A nanobody against a TIGR00725 family protein

A tryptophan, the only one in the target's sequence, marked one end of a largely helical site on a TIGR00725 family protein from an Actinomycetes bacterium. The binder was a 119-residue nanobody (VHH). All structures and binding effects described here were predicted, and none was measured.

Target sequence: MNTPPYVAVIGASNATEWELASAERVGQLLAEAGYVLVCGGLGGVMDAAARGSAAGGGISIGILPDNERDSASRHLTVAIATGFGEARNVIVARSADAVIAVGGDAVTQLRRLLPQMS

Starting nanobody: QVQLVESGGGLVQAGGSLRLSCTASGRTSSIISMAWFRQAPGKEREFLATVFFSTGTKYYMDSVKGRFTISRDKGKNTVYLQMDSLKPEDTAVYYCTADALGGLGEEYWGQGTQVTVSS

Here is the predicted structure of the unmutated complex.
């Protein structure tokens, strides 16, 4: 099946402003390229990436640790409550064709991954 | 494809204020965010502030939060950096940058404008 690539974006909940800016930038670039964003669905990097995805008109999927969706980023397209706590991070990673860890050079990571998909 | 021109740099006394401007031209419709960086002699380049065009979201490094304000004139593709309560350690070359669509993101830089804060 010709489905769009899924890209996971991971990073801190109490991220630096640079990390948040990087996450929002990556989220928008992914959306504009037609890729699906996957994340843990909460705050910090996850929320910033979802905000960028929404700004670019993209689809974003949050895999949440709680039994309820109440803590989900409001910018997500889809929120899935798992109740698995931090173990849900395995689902985030396994759902994705590639993973970007926001901590410095997130856009560089994106560029390295995606020439092979185009 | 995107050109950035900074202006507004100069010499200012400690405690003073300065407003930098950066105007983008060319394929400006592809710009998703603009940012300011600075580099003091012998130091690494330092991120200061970013504004996202679509969301209006702004981010600031802790060291300048409360003293510096990034703002945007959407109609003119111009961003500003208002710098208040300037200190001698703010002395640096200030660069405007733009992040744009194109492939998986393109990054553009201005030539920089010198800010010197005297004690």
């Amino acid at each position: 099946m010709n489905t769009p690539p899924y890209v996971a974006v991971i990073g801190a909940s109490n991220a630096t402003e640079w990390e948040l800016a990087s996450a929002e930038r990556v989220g928008q670039l992914l959306a504009e390229a037609g890729y699906v964003l996957v994340c843990g669905g909460l705050g910090g990097v996850m929320d910033a990436a979802a905000r960028g995805s929404a700004a670019g008109g993209g689809i974003s999927i949050g895999i949440l640790p709680d039994n309820e969706r109440d803590s989900a980023s409001r910018h997500l397209t889809v929120a899935i409550a798992t109740g698995f706590g931090e173990a849900r991070n395995v689902i985030v990673a396994r759902s994705a064709d590639a993973v970007i860890a926001v901590g410095g050079d997130a856009v560089t990571q994106l560029r390295r991954l995606l020439p092979q998909m185009s | 494809q995107v050109q950035l021109v900074e202006s507004g740099g100069g010499l200012v006394q400690a405690g003073g204020s300065l407003r930098l401007s950066c105007t983008a031209s060319g394929r400006t419709s592809s710009i998703i965010s603009m940012a300011w960086f600075r580099q003091a002699p012998g130091k690494e380049r330092e991120f200061l502030a970013t504004v996202f065009f679509s969301t209006g979201t702004k981010y600031y490094m802790d060291s300048v939060k409360g003293r510096f304000t990034i703002s945007r004139d959407k109609g003119k593709n111009t961003v500003y950096l208002q710098m208040d309560s300037l200190k001698p350690e703010d002395t640096a070359v200030y660069y405007c940058t733009a992040d744009a669509l194109g492939g998986l993101g393109e990054e553009y830089w201005g030539q920089g404008t010198q800010v010197t804060v005297s004690s």

Residues are numbered sequentially along each chain, with no antibody numbering scheme. In the starting model, the nanobody's framework residues F37 and F47 lay against that tryptophan, W18. CDR2 covered the target's E17, L20, A21, E24, R25 and R51, CDR1 met Q28 and L29, and CDR3 reached R25, E32, R111 and L114. All substitutions were in the nanobody, and each variant was made from and compared with the parent, meaning the best design up to that point.

Variant 1. The Y59L mutant was predicted to bind the target far less avidly than the parent. In CDR2, Y59 had rested against the target's E17, L20, A21 and E24 and hydrogen-bonded to E24 and R51. With leucine there, the nanobody could not be placed reliably. Leucine is hydrophobic but has neither the flat ring nor the hydroxyl, so it probably could not serve both the nonpolar and the charged parts of this patch. The starting design remained the parent.

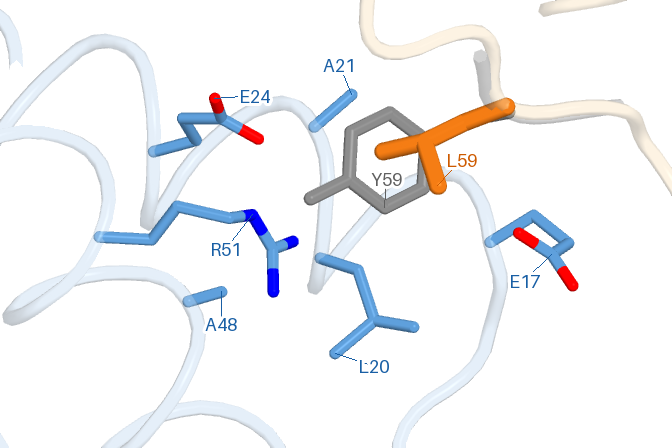
Y59L on the parent's pose near the target's E17, L20, A21, E24 and R51, with the old side chain in gray, the new one in orange and target residues in blue. Each close-up shows one of several predicted models, with close polar atoms joined by dashes; the text goes by what most predictions agree on, which may be fewer bonds.

Variant 2. For L101G, the predicted binding outlook was positive. The CDR3 leucine had pressed against the target's E32, whereas glycine only grazed L29 and E32. Elsewhere, the nanobody's Y59 stopped packing against E24. Lost contacts do not explain a gain by themselves, but a nonpolar side chain is a poor partner for a carboxylate, and removing it may have relieved crowding or let the loop relax. L101G was carried forward.

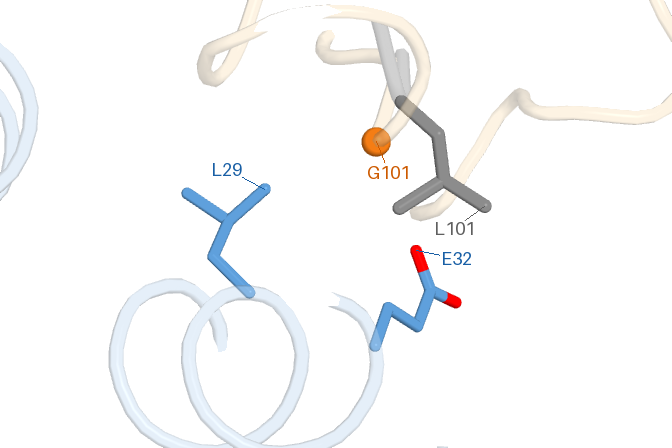
L101G beside the target's L29 and E32.

Variant 3. S33T with F52I was a probable impairment, and a large one. In the parent, S33 of CDR1 had just brushed the target's R25, while F52 of CDR2 lay across A21, E24 and R25. The variant had no dependable pose. A phenyl ring can cover an alanine and the aliphatic stems of charged neighbors in a way that branched isoleucine may not, although this pair could not separate that effect from the added methyl at 33. Neither substitution was kept.

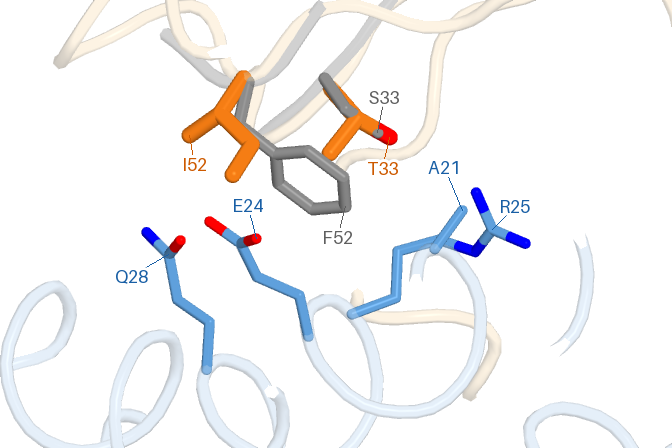
S33T and F52I on the parent's pose, with the target's A21, E24, R25 and Q28.

Variant 4. With T55K and G105A, predicted binding went down sharply. T55 in CDR2 had hydrogen-bonded to the target's E24 and sat against R51, and the backbone of G105 in CDR3 had hydrogen-bonded to R111. No trustworthy complex emerged for the variant. Lysine may have brought an unwelcome positive charge toward R51, and alanine may have restricted the backbone shape needed to meet R111. Either could have been responsible, and both were dropped.

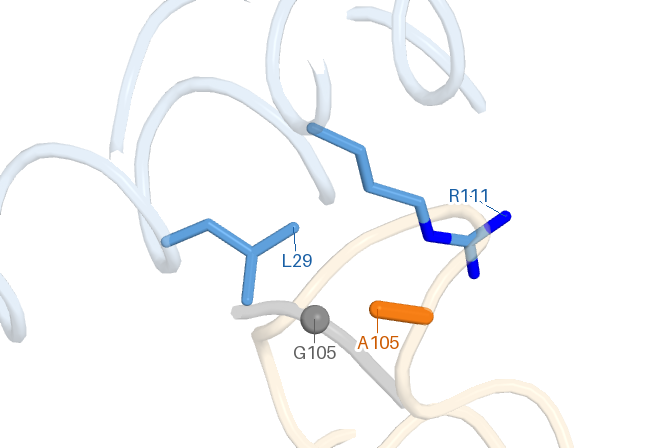
G105A on the parent's pose, with the target's L29 and R111.

Variant 5. The G101Y variant probably bound the target much worse. Where the CDR3 glycine had scarcely reached the target's L29 and E32, tyrosine packed against E32, and the nanobody shifted on the target. Together with the earlier result for leucine, this suggested that there was little room for bulk at 101 and that added contact with E32 was no benefit in itself. Glycine stayed.

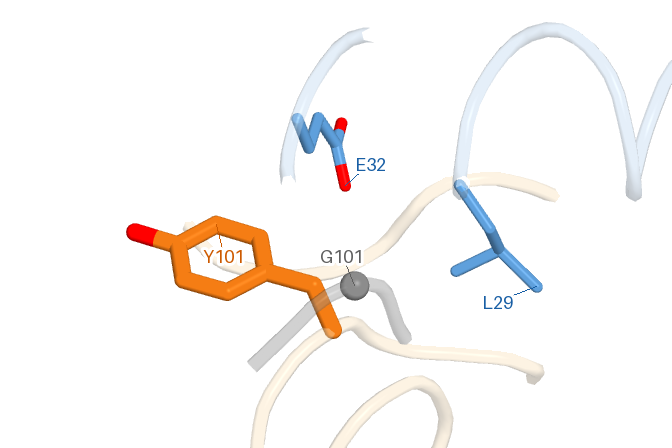
G101Y beside the target's L29 and E32.

Variant 6. F52E with T55Y likely disfavored complex formation to a large degree. The parent's F52 had covered the target's A21, E24 and R25, and its T55 had engaged E24 and R51, but the modelling gave no reliable arrangement for this CDR2 pair. Glutamate at 52 might in principle have paired with R25, yet it removed the ring and introduced a negative charge near E24. Tyrosine may also have been too large for the place threonine had occupied. The two effects were not separated, and the parent was unchanged.

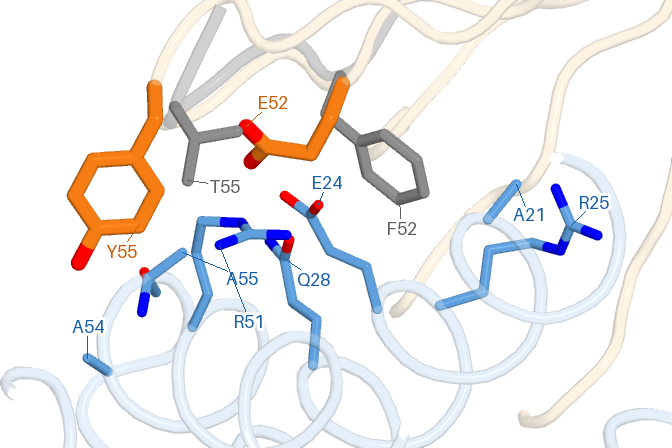
F52E and T55Y on the parent's pose, with the target's A21, E24, R25, Q28 and R51.

Variant 7. The T57S and D99E mutant was expected to bind the target more avidly than the parent. In CDR2, T57 had made only glancing contact with the target's E24 and R51 in this parent, and S57 hydrogen-bonded to both. In CDR3, D99 had packed against R25 and formed a salt bridge with it, while E99 kept the packing and made its salt bridge with R111. Losing a methyl may have let the hydroxyl at 57 turn toward its partners, and the extra methylene at 99 plausibly gave the reach to span the arginines. The gain belonged to the pair, and both were carried forward.

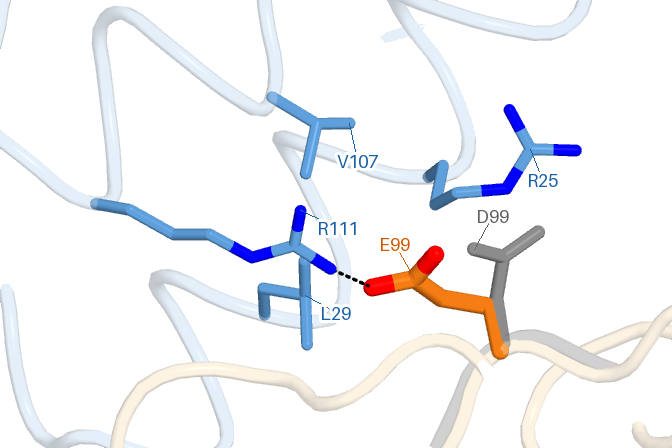
D99E among the target's R25, L29, V107 and R111.

Variant 8. For S57R with G101D, the predicted binding outlook was strongly negative. In place of serine's hydrogen bonds, R57 formed a salt bridge with the target's E24, but it also lay against the positively charged R51. D101 likewise pressed an acid against the target's E32, which glycine had hardly touched. The nanobody's T55 lost its hydrogen bond to E24, while Y59 regained packing there. Repulsion at either substituted position could have outweighed the new salt bridge, and neither substitution was retained.

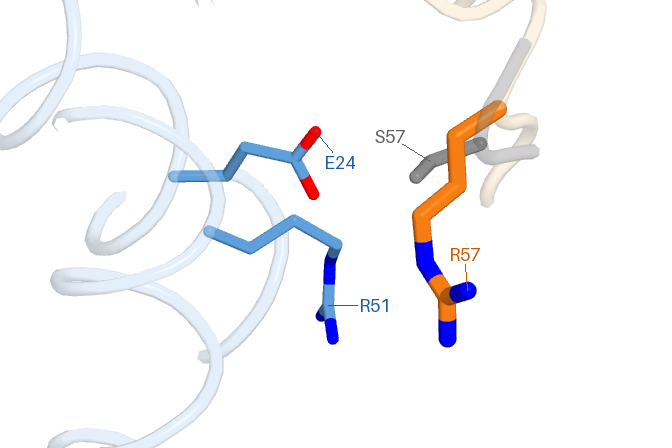
S57R with the target's E24 and R51.

Variant 9. T55K with G105M was a probable impairment of large size. The parent's hydrogen bonds from T55 to the target's E24 and from the G105 backbone to R111 gave way to a model with no settled binding position. As in variant 4, lysine at 55 came with a side chain added at 105, so the failure could have come from the shared lysine, the loss of glycine's flexibility, or both. The parent stood.

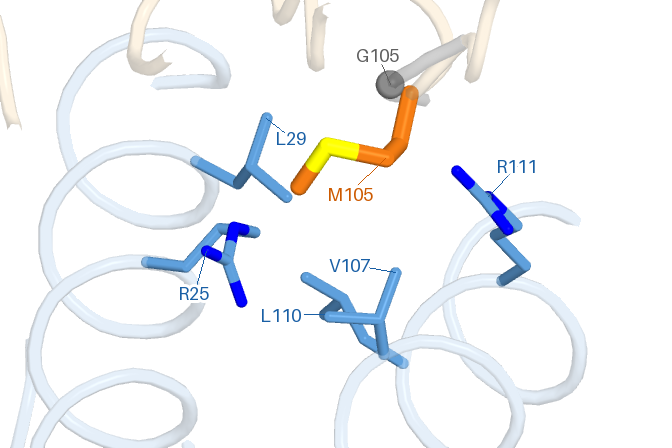
G105M on the parent's pose, with the target's R25, L29, V107, L110 and R111.

Variant 10. With T50A and Y59H, both in CDR2, predicted binding fell steeply. T50 had lightly touched the target's A21 and R25, and alanine brushed only A21. H59 still packed on L20 and A21 and hydrogen-bonded to E17 and E24, but it lacked tyrosine's bond to R51 and its packing on E17. The nanobody's S33 also lost a hydrogen bond that it made to R25 in this parent. The shorter ring may have been unable to span the patch, though T50A could have contributed too. Both were discarded.

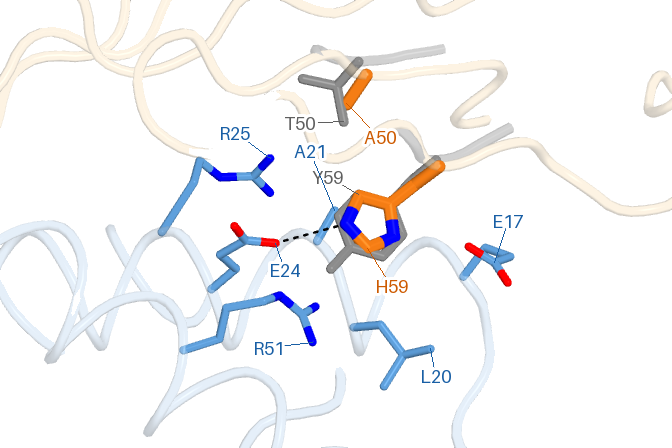
T50A and Y59H with the target's E17, L20, A21, E24, R25 and R51.

Variant 11. The Y59N and A100R variant probably bound the target far worse. Y59 had packed on the target's E17, L20 and A21 and bonded to E24 and R51, while A100 in CDR3 had only skimmed L29. The variant could not be docked with confidence. Asparagine can form hydrogen bonds but lacks tyrosine's length and surface, and arginine at 100 added bulk and positive charge to a loop that already faced the target's R25 and R111. Either change might have sufficed, and neither was kept.

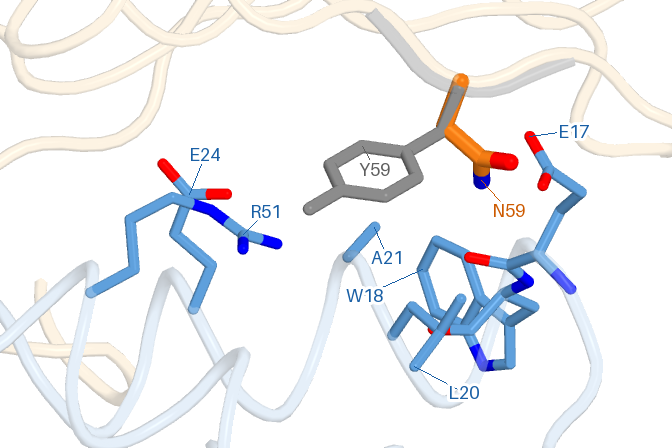
Y59N on the parent's pose, with the target's E17, W18, L20, A21, E24 and R51.

Variant 12. S57H with E99Y likely disfavored complex formation heavily. H57 leaned on the target's R51 without serine's hydrogen bonds to E24 and R51. Y99 still packed against R25, but a neutral ring could not keep glutamate's salt bridge to R111. As in variant 8, a larger residue at 57 was accompanied by T55 losing its bond to E24 and Y59 gaining packing there. The result suggested that packing was a poor exchange for polar pairing on this charged surface, without showing which position mattered more. S57 and E99 remained.

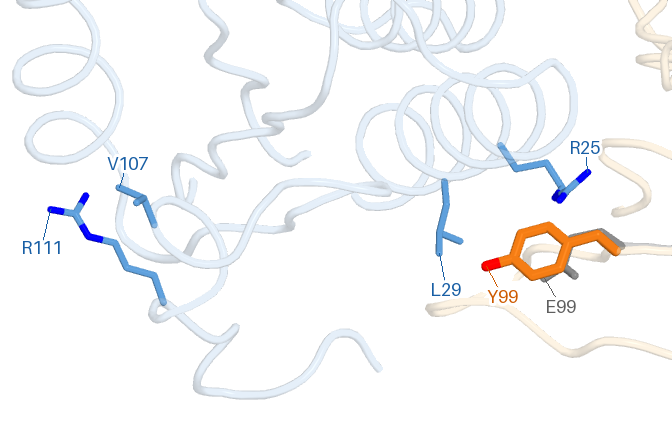
E99Y among the target's R25, L29, V107 and R111.

Variant 13. The I32V and S33D mutant was predicted to bind the target more avidly than the parent. Both positions lay in CDR1. I32 had packed on the target's Q28 and L29, and the smaller valine packed on R25 and Q28. S33 had hydrogen-bonded to R25, whereas aspartate packed against it and formed a salt bridge. This gave R25 an acidic partner again, which it had lacked since the salt bridge from position 99 moved to R111. That was a plausible source of the gain, although valine's share was not isolated. Both substitutions entered the parent.

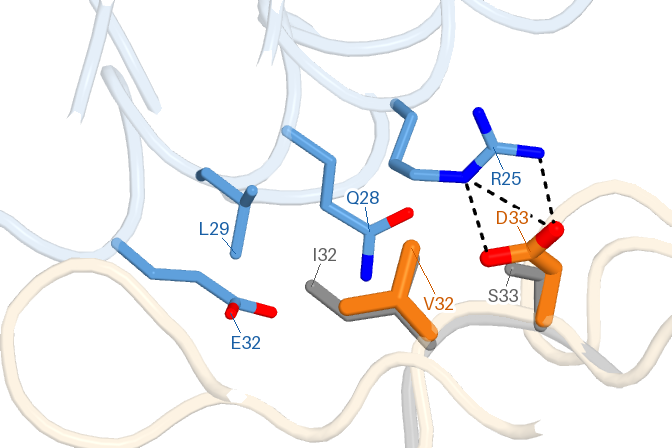
I32V and S33D with the target's R25, Q28, L29 and E32.

Variant 14. For F52S, the predicted binding outlook was very poor. The CDR2 ring had lain over the target's A21, E24 and R25, and with serine in its place no credible pose was found. Because this substitution was made alone, it showed that the modelled complex depended on position 52. A small polar side chain presumably left that stretch of helix uncovered. F52 was retained.

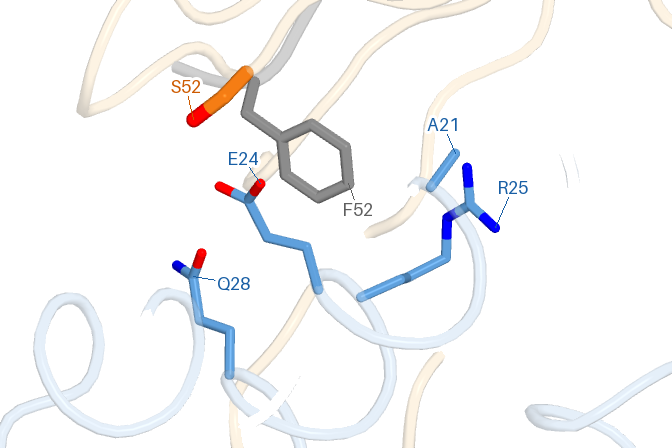
F52S on the parent's pose, with the target's A21, E24, R25 and Q28.

Variant 15. D33S with G101L was a probable impairment, by a wide margin. Both substitutions restored starting residues. S33 hydrogen-bonded to the target's R25 in place of aspartate's packing and salt bridge, and the nanobody's T50 picked up a hydrogen bond to R25 as well. L101 again pressed against E32, which glycine had left nearly free. Neutral hydroxyls may have been weaker partners for the arginine than a carboxylate, but leucine had already compared poorly with glycine in variant 2, so the loss could not be assigned to position 33 alone. The parent kept D33 and G101.

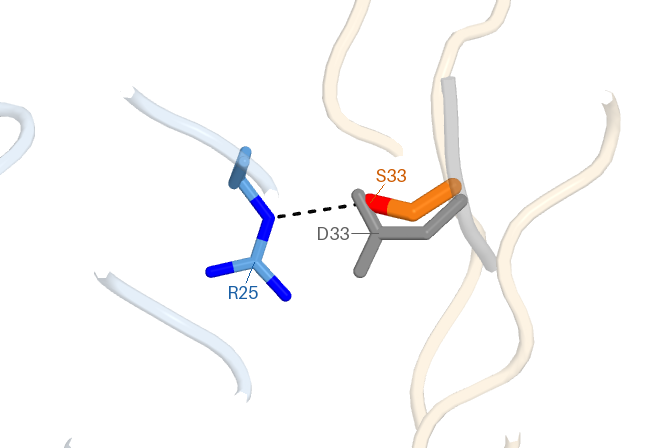
D33S beside the target's R25.

Variant 16. With Y59Q, predicted binding dropped a long way. Tyrosine had supplied packing on the target's E17, L20 and A21 and hydrogen bonds to E24 and R51, and the glutamine variant had no reliable placement. Glutamine offered polar groups without a ring, much as leucine had offered nonpolar surface without a hydroxyl. The failure of each on its own suggested that this CDR2 position needed tyrosine's combination of the two, and Y59 stayed.

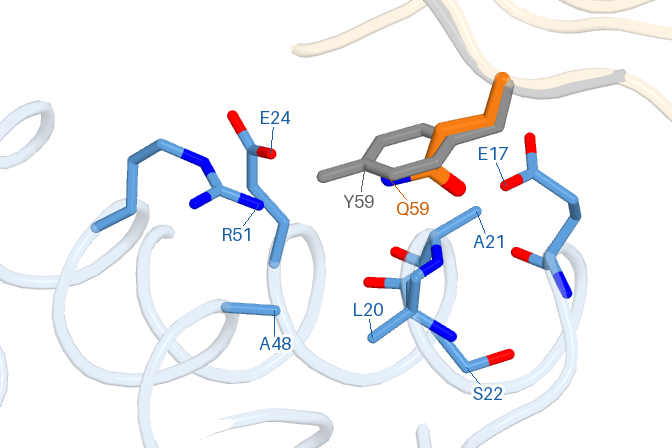
Y59Q on the parent's pose, with the target's E17, L20, A21, E24 and R51.

Variant 17. The F52I variant probably bound the target much worse. F52 had packed on the target's A21, E24 and R25, but the nanobody now adopted a different pose, in which I52 lay against the target's F84. Hydrophobicity alone was apparently not enough to hold the original site, which seemed to call for a broad, flat ring. The result also suggested that F52I could have accounted for the loss in variant 3 without any help from S33T. It was not adopted.

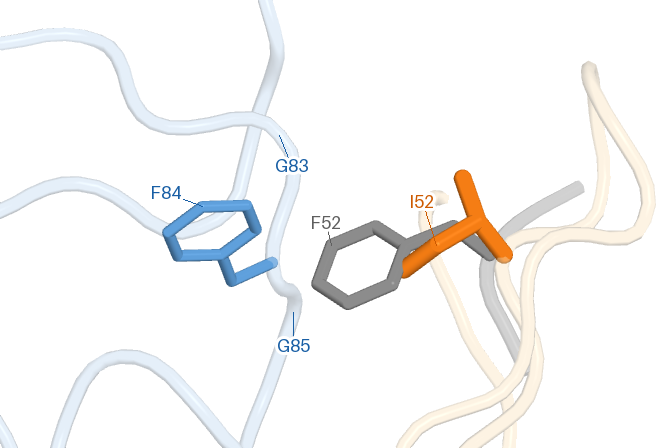
F52I with the target's G83, F84 and G85, the parent being laid onto the variant's pose.

Variant 18. E107L likely left complex formation about unaffected. The CDR3 glutamate had only brushed the target's R111, and leucine did the same. Removing an acid near an arginine might have been costly had they been closely paired, but position 107 seemed too peripheral for its charge to matter. The parent kept E107.

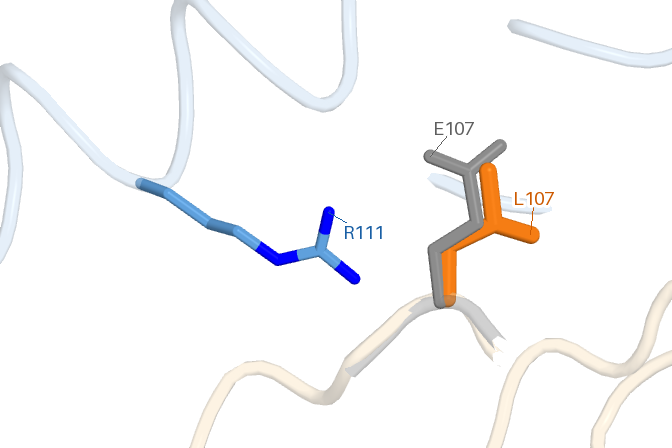
E107L near the target's R111.

Variant 19. The E106R mutant was expected to bind the target about as well as the parent. Glutamate and arginine at this CDR3 position each made only marginal contact with the target's R111. That even a charge reversal made little difference suggested a side chain lying mostly in solvent, unlike E99, which paired directly with the same arginine. The substitution was not carried forward.

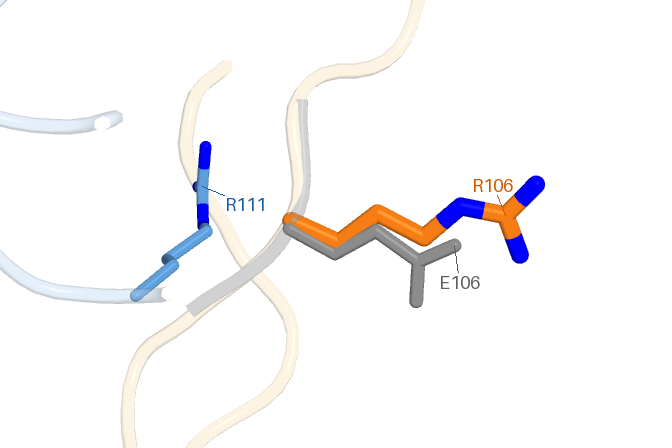
E106R near the target's R111.

The best design overall was variant 13, which carried I32V, S33D, T57S, D99E and L101G. It was predicted to bind far better than the starting nanobody, and its interface was modelled with confidence.

Final nanobody: QVQLVESGGGLVQAGGSLRLSCTASGRTSSIVDMAWFRQAPGKEREFLATVFFSTGSKYYMDSVKGRFTISRDKGKNTVYLQMDSLKPEDTAVYYCTAEAGGGLGEEYWGQGTQVTVSS

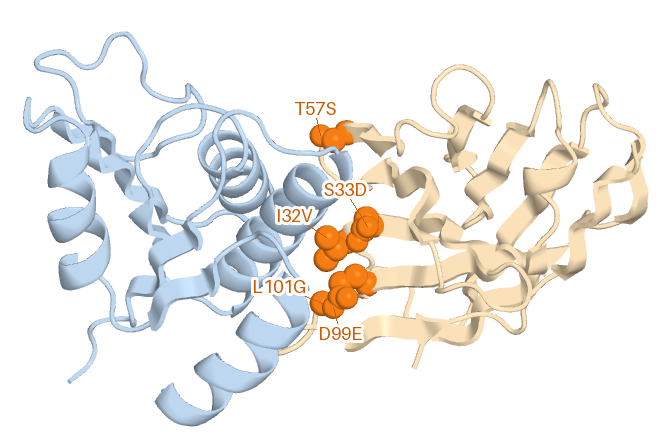
The whole final complex, with the target in pale blue, the nanobody in pale orange and the side chains that differ from the start as orange spheres.

The predictions favored a binder built around two aromatic side chains in CDR2: phenylalanine at 52 over the target's A21, E24 and R25, and tyrosine at 59, packing on E17, L20 and A21 while hydrogen-bonding to E24 and R51. Every variant that replaced either one fared far worse. Beside them, the favored design had small hydroxyl residues, T55 and S57, both bonded to E24 in the final model. It met the target's arginines with acids, D33 for R25 and the longer E99 for R111, with V32 resting on R25 and Q28. The evidence for positions 32, 33, 55, 57 and 99 came from paired substitutions and was therefore less specific.

In CDR3, the predictions favored glycine at 101, leaving the target's E32 uncrowded. G105 supplied a backbone hydrogen bond to R111 and was replaced only alongside T55K, in variants that fared poorly. Other contacts were present but never varied: the nanobody's F47 on W18, its Y60 backbone and K65 on E17, and its L104 on Y35 and L114. Positions 106 and 107 tolerated the substitutions tried. The predictions argued against giving up either CDR2 ring or adding bulk at 101 and, more tentatively, against large side chains at 55 and 57 or like charges next to the target's R51 and E32.